# Substitutions in a minibinder against a DUF1320 domain-containing protein

The target was a DUF1320 domain-containing protein from Alphaproteobacteria.

Target sequence: MDQTEAPFADILAFSDGLFTRDDAALADFGEAEALALLDSGEAILEAWLEAHDQVPTDKKVEGFRLLALHKQAARGNPSFNACRETCRELVYHYNLIVLEPSDVDRGQRIRLAAMVLKHLALFVGGKLEESGLGDFCCSSRPIRQTELLDPHQNV

Starting binder: NSKAEKQLEEFQEYYRFLKEQFNKEIEEFKKTDDPKKRERIIKRIILLFKQMGETAEVIKKLEEKLQ

Every structure and binding effect described here was computed rather than measured.

## The surface around target Leu122, Phe123 and Phe136

Round 1 combined Phe11→Ile, in the binder's first helix, with Gly53→Leu, in its second. Phe11 had rested against target Leu122 and Phe123, while Gly53 had no stable partner. Predicted affinity fell sharply. The binder could no longer be placed reliably, leaving either the lost ring or the added bulk as a possible cause.

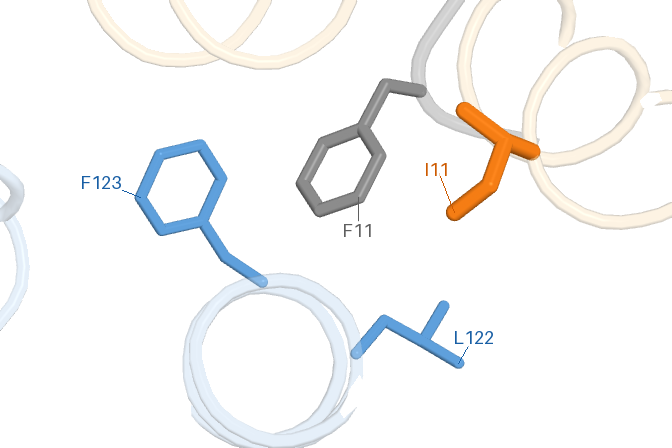
Phe11→Ile beside target Leu122 and Phe123, with the old side chain gray, the new one orange and target residues blue. The close-ups each come from a single predicted structure, whose polar contacts are dashed; only those that persist from model to model count as bonds in the text.

Round 2 introduced Leu47→Phe and Glu57→Phe, at second-helix positions that had touched target Glu89 and Phe136, respectively. A steep fall in predicted affinity followed. Phe47 additionally reached target Leu112 and Val116, but Phe57 only grazed Phe136 and the binder shifted, suggesting that the rings were hard to accommodate.

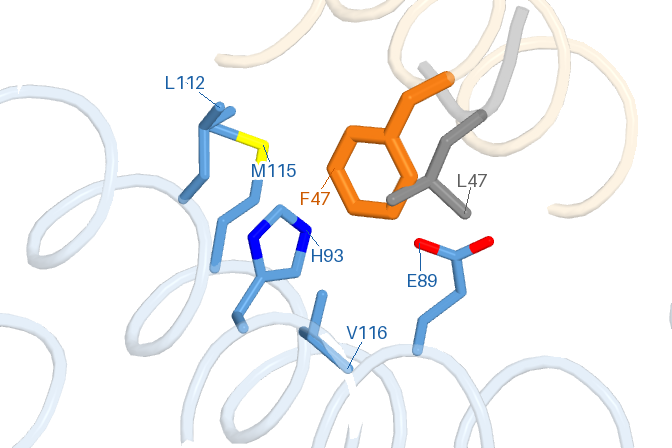
Leu47→Phe with target Glu89, Leu112 and Val116.

In round 3, Glu10→Asp shortened a side chain lying against target Leu122, and Gly53→Glu charged a position without contacts. Predicted affinity fell. Neither new residue engaged the target consistently, so aspartate may have been too short, or glycine preferable at 53.

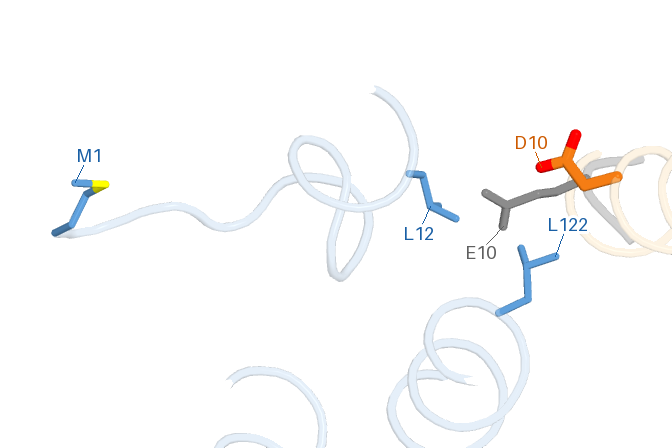
Glu10→Asp near target Leu12 and Leu122.

Round 4 paired Ile45→Met with Val58→Ala in the second helix. Ile45 had no lasting contact, and Val58 sat against target Phe123 and Phe136. Predicted affinity rose, and this design became the baseline. Ala58 still met those rings, Met45 brushed target Leu148, and binder Glu54 and Lys65 gained hydrogen bonds to the backbone of target Ser139 and Ser131, respectively. The smaller alanine may have let the helix settle closer, although its effect was not isolated.

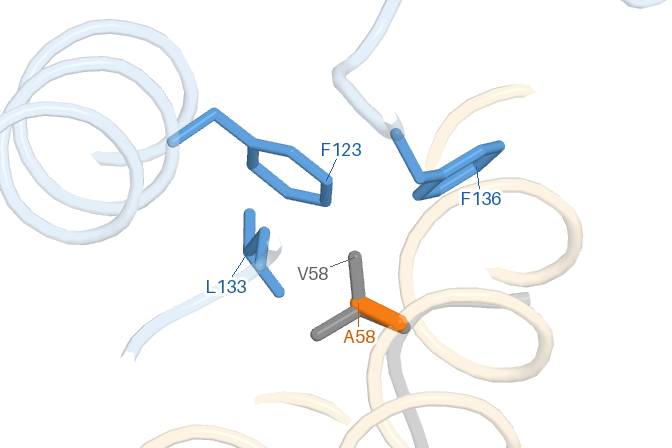
Val58→Ala with target Phe123, Leu133 and Phe136.

## The face around target His119 and its edges

Round 5 made Lys6→Arg and Tyr14→Phe in the first helix. Lys6 had skimmed target Glu5; Tyr14 had lain against target Met115, Lys118, His119 and Leu122, hydrogen-bonding to His119. The pair raised predicted affinity and was carried forward. Arg6 formed a salt bridge with target Glu129, while Phe14 kept most of the ring's packing. The hydroxyl appeared dispensable, at least alongside the new charge pair.

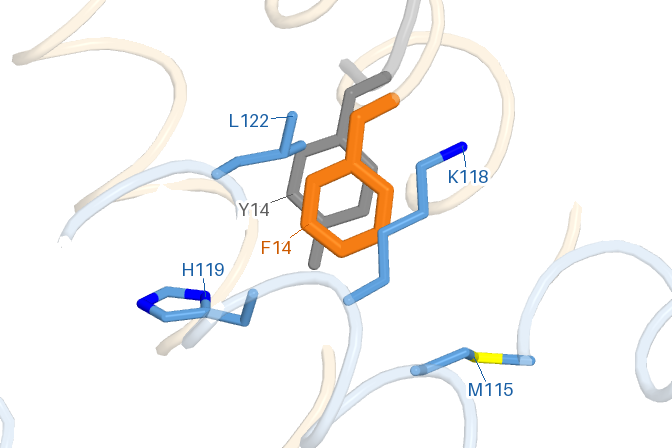
Tyr14→Phe with target Met115, Lys118, His119 and Leu122.

Gln7→Arg and Phe11→His followed in round 6. Gln7 had hydrogen-bonded to target Glu129 and Ser131, and Phe11 had covered target Leu122, Phe123 and Leu133. Predicted affinity fell relative to the baseline. Arg7 paired with target Glu129 and Glu130, but His11 retained only Phe123 and the binder moved. A smaller, polar ring probably suited this hydrophobic patch poorly.

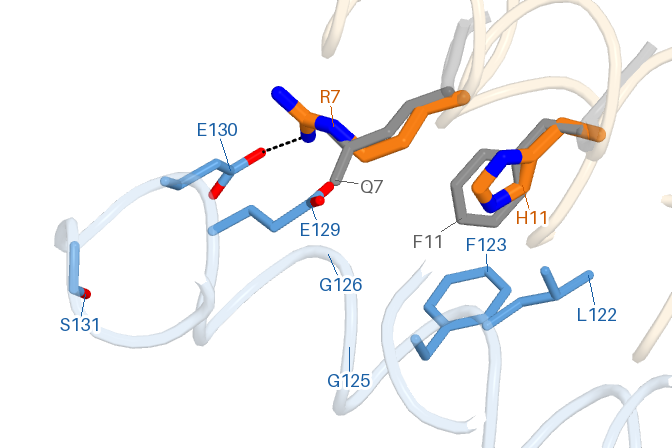
Gln7→Arg and Phe11→His near target Leu122, Phe123, Glu129 and Glu130.

Round 7 tested Arg40→His and Gln51→Asn in the second helix. Arg40 had formed a salt bridge with target Asp105, while Gln51 touched target His119 and hydrogen-bonded to the Met115 backbone. The result was a fall in predicted affinity. His40 lost the bridge, and Asn51 bonded to His119 instead of Met115. Shorter reach at either site could have contributed.

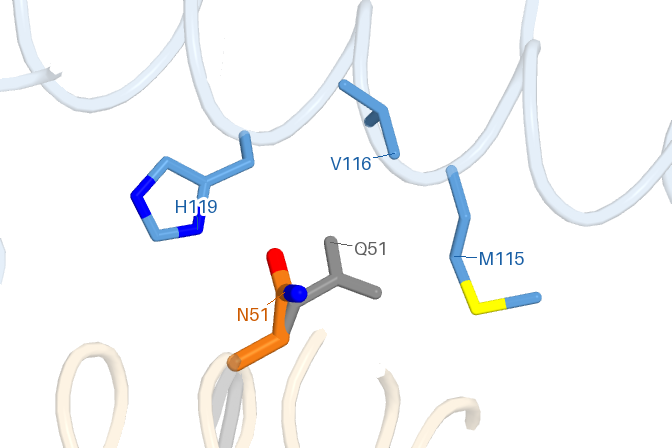
Gln51→Asn with target Met115, Val116 and His119.

Round 8 combined Phe49→Val, at a position then lacking stable contacts, with Glu54→Tyr. Glu54 had touched target Cys138 and hydrogen-bonded to His119 and the Ser139 backbone. Predicted affinity dropped steeply. Val49 found no partner, while Tyr54 reached target Phe123 and bonded to the Cys138 backbone. The ring may have been too bulky for this site.

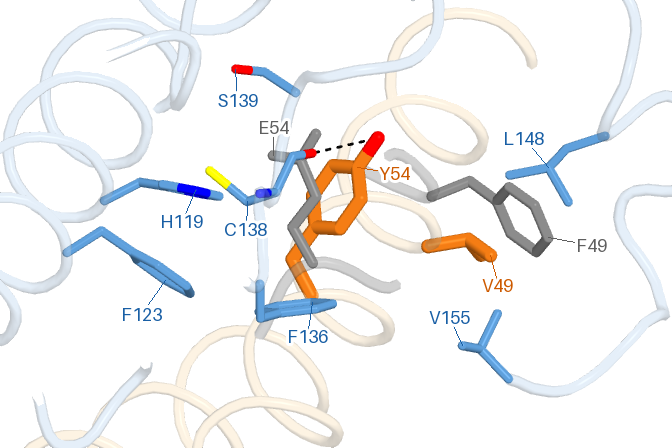
Glu54→Tyr and Phe49→Val with target His119, Phe123, Cys138 and Leu148.

In round 9, Phe14→Met replaced the ring against target Lys118, His119 and Leu122, and Arg44→Gln replaced a residue that bridged to target Asp105 and touched Gln108 and Leu112. There was a large fall in predicted affinity. Gln44 kept only Leu112. Met14 retained its neighbors and added target Met115, but a flexible chain may have filled the site less well than a flat ring.

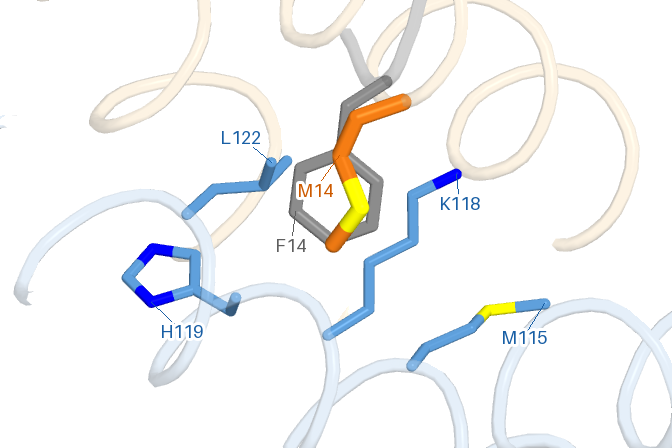
Phe14→Met with target Met115, Lys118, His119 and Leu122.

Round 10 brought Lys3→His, where lysine had grazed target Glu129, and Glu54→Phe, at the site between target His119 and Ser139. Predicted affinity fell far below the baseline. His3 hydrogen-bonded to Glu129, and Phe54 touched target His119, Phe136 and Cys138. Together with round 8, this suggested that an aromatic ring was a poor replacement for the acid at 54.

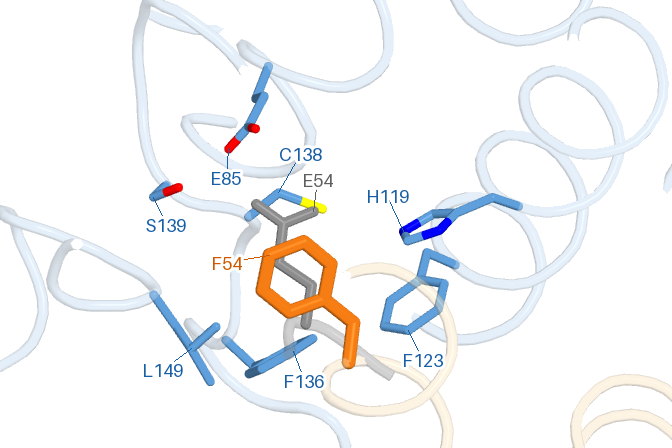
Glu54→Phe with target His119, Phe136, Cys138 and Ser139.

Glu10→Met and Phe14→Leu, in round 11, altered residues that had both leaned on target Leu122, with Phe14 also meeting Lys118 and His119. Predicted affinity fell sharply. No dependable arrangement of the complex emerged. The result was consistent with a need for a ring at 14, though Met10 could also have been responsible.

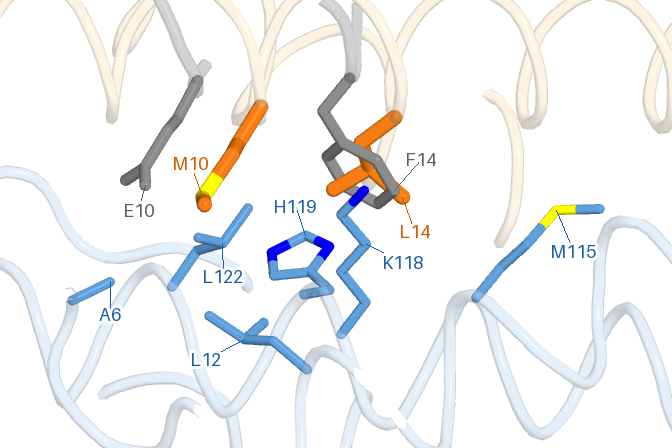
Phe14→Leu and Glu10→Met near target Lys118, His119 and Leu122.

Round 12 introduced Leu48→Lys and Lys61→Ala in the second helix. Leu48 had contacted target Leu112, and Lys61 had lain along target Leu133 and Phe136. The fall in predicted affinity was large. Lys48 met target Met115 instead, and Ala61 lost touch with the target. Placing a charge among nonpolar residues and removing a long packing side chain were both plausible costs.

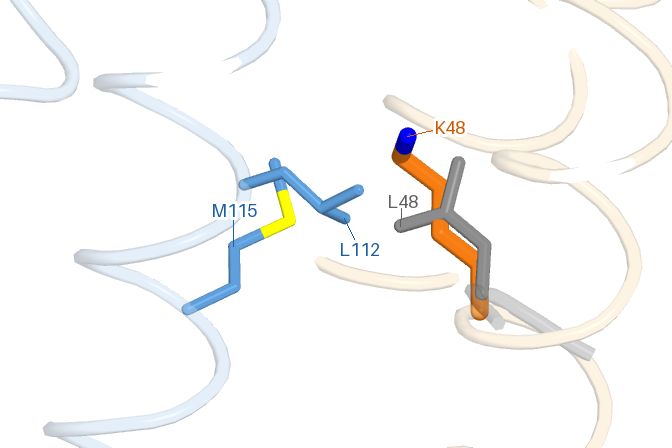
Leu48→Lys beside target Leu112 and Met115.

## Charged positions and the rim of the interface

Round 13 made Arg44→Asp and Glu54→Asp. Arg44 had paired with target Asp105, and Glu54 had hydrogen-bonded to target His119 and the Ser139 backbone. Predicted affinity rose, giving a new baseline. Asp44 formed a salt bridge with target Arg109 and stayed against Leu112. Asp54 gave up the hydrogen bonds but fitted against target His119, Phe123 and Cys138. The new charge pairing, the more compact acid, or both may have helped.

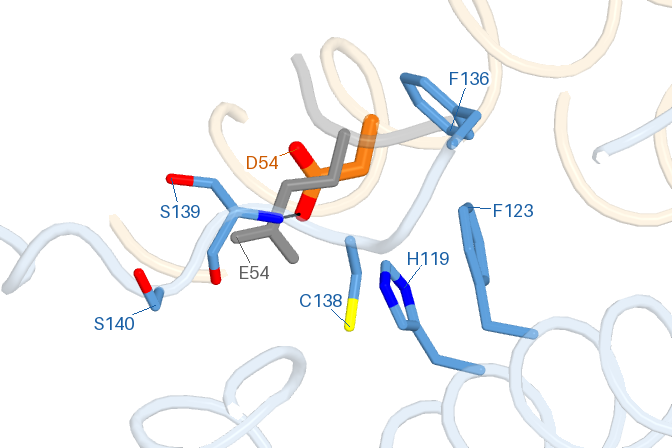
Glu54→Asp with target His119, Phe123, Cys138 and Ser139.

Round 14 tested Lys3→Met and Lys43→Arg. Lys3 had lightly touched target Glu129 and Ser131, and Lys43 had rested on target Tyr92. Predicted affinity held about level, and the baseline was kept. Met3 lay against Glu129 and Arg43 preserved the Tyr92 contact, as might be expected of a similarly long, basic side chain.

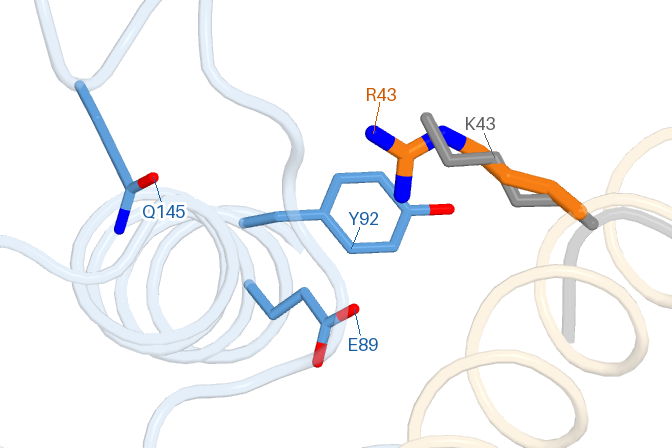
Lys43→Arg with target Glu89, Tyr92 and Gln145.

In round 15, Glu13→Gln neutralized a residue at the fringe of target Lys118, and Asp54→Lys reversed the charge beside target His119, Phe123 and Cys138. Predicted affinity declined. Gln13 remained marginal, Lys54 lost Phe123, and binder Gln51 lost its bond to the target Met115 backbone. A long, positive side chain probably fitted position 54 less well than a short acid.

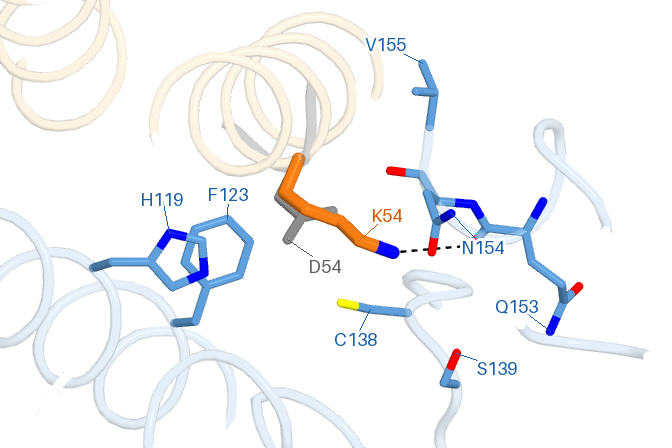
Asp54→Lys with target His119, Phe123 and Cys138.

Round 16 combined Arg6→Asp with Lys37→Asp. Arg6 had touched target Ala6 and bridged to Glu129, while Lys37 just reached target Asp105. These reversals lowered predicted affinity. Neither aspartate held a contact, and the binder shifted. Both sites had faced acidic target residues, making repulsion and the lost bridge likely contributors.

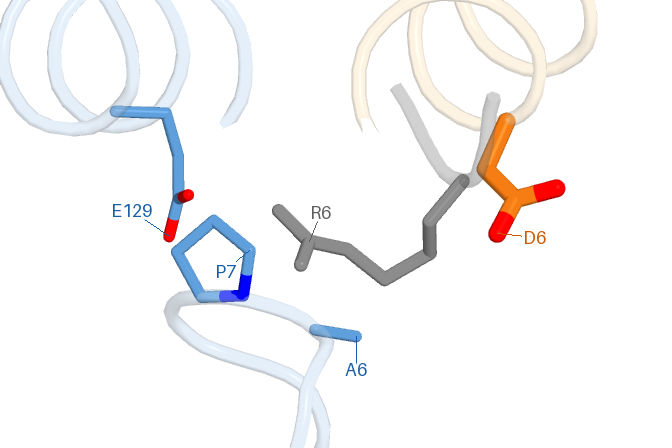
Arg6→Asp near target Ala6, Pro7 and Glu129.

Phe17→Ser and Lys50→Met made up round 17. Phe17 had contacted target Phe19 and Thr20, whereas Lys50 had no regular partner. Predicted affinity was essentially unchanged, and the baseline stood. Ser17 kept only Phe19, while Met50 gained target Ser139 and Ile143, so gains and losses may have offset each other.

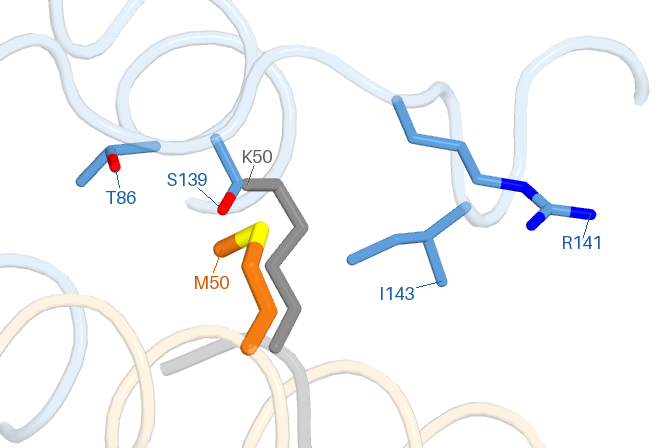
Lys50→Met with target Ser139, Arg141 and Ile143.

Round 18 paired Lys50→Gln, at that same unengaged position, with Gln51→Asn. Gln51 had touched target Val116 and hydrogen-bonded to His119 and the Met115 backbone. Predicted affinity stayed about the same, so neither substitution was retained. Gln50 grazed target Arg141, and Asn51 kept only His119. Asparagine thus seemed tolerable here, hinting that the fall in round 7 owed more to His40, although the baselines differed.

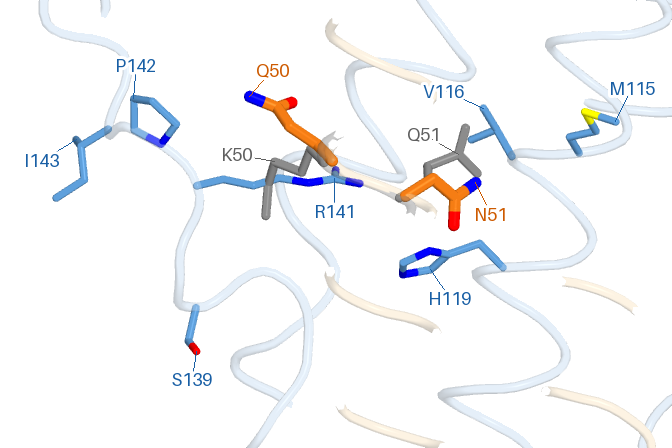
Gln51→Asn and Lys50→Gln with target Met115, Val116, His119 and Arg141.

## The interface as a whole

The best design came from round 13 and carried Lys6→Arg, Tyr14→Phe, Arg44→Asp, Ile45→Met, Glu54→Asp and Val58→Ala. Its interface was modelled with confidence, and its predicted affinity had risen far above that of the starting binder.

Final binder: NSKAERQLEEFQEFYRFLKEQFNKEIEEFKKTDDPKKRERIIKDMILLFKQMGDTAEAIKKLEEKLQ

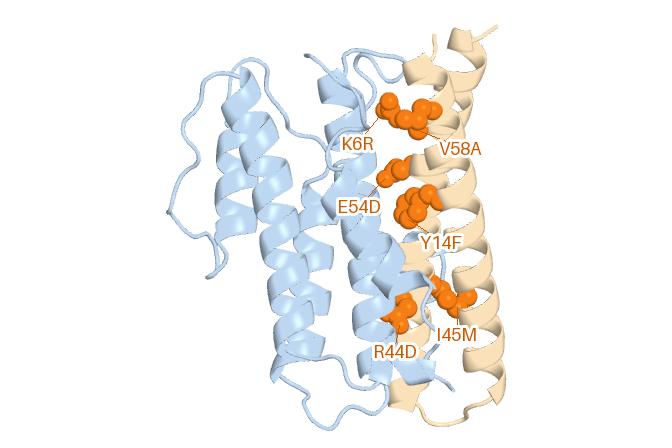
The final complex, with the target pale blue, the binder pale orange and side chains that differ from the start as orange spheres.

Because substitutions came in pairs, preferences at single positions remained inferences. The predictions favored aromatic rings at binder positions 11 and 14, covering the target surface from Met115 to Phe123, and leucines at 47 and 48, beside target Tyr92 and Leu112. Near target Phe123 and Phe136, they favored a short acid at 54, a small residue at 58 and a long side chain at 61. Around this core, they favored Arg6 facing target Glu129, Glu10 along Leu122, Asp44 facing Arg109, and an amide at 51 bonding to His119.

The predictions argued against rings or lysine at 54, smaller or nonaromatic replacements at 11 and 14, bulk or charge at 53, a charge at 48, and acids facing target Glu129 or Asp105. Added contacts alone did not ensure higher predicted affinity; this target appeared to favor side chains matched in size and charge to their sites.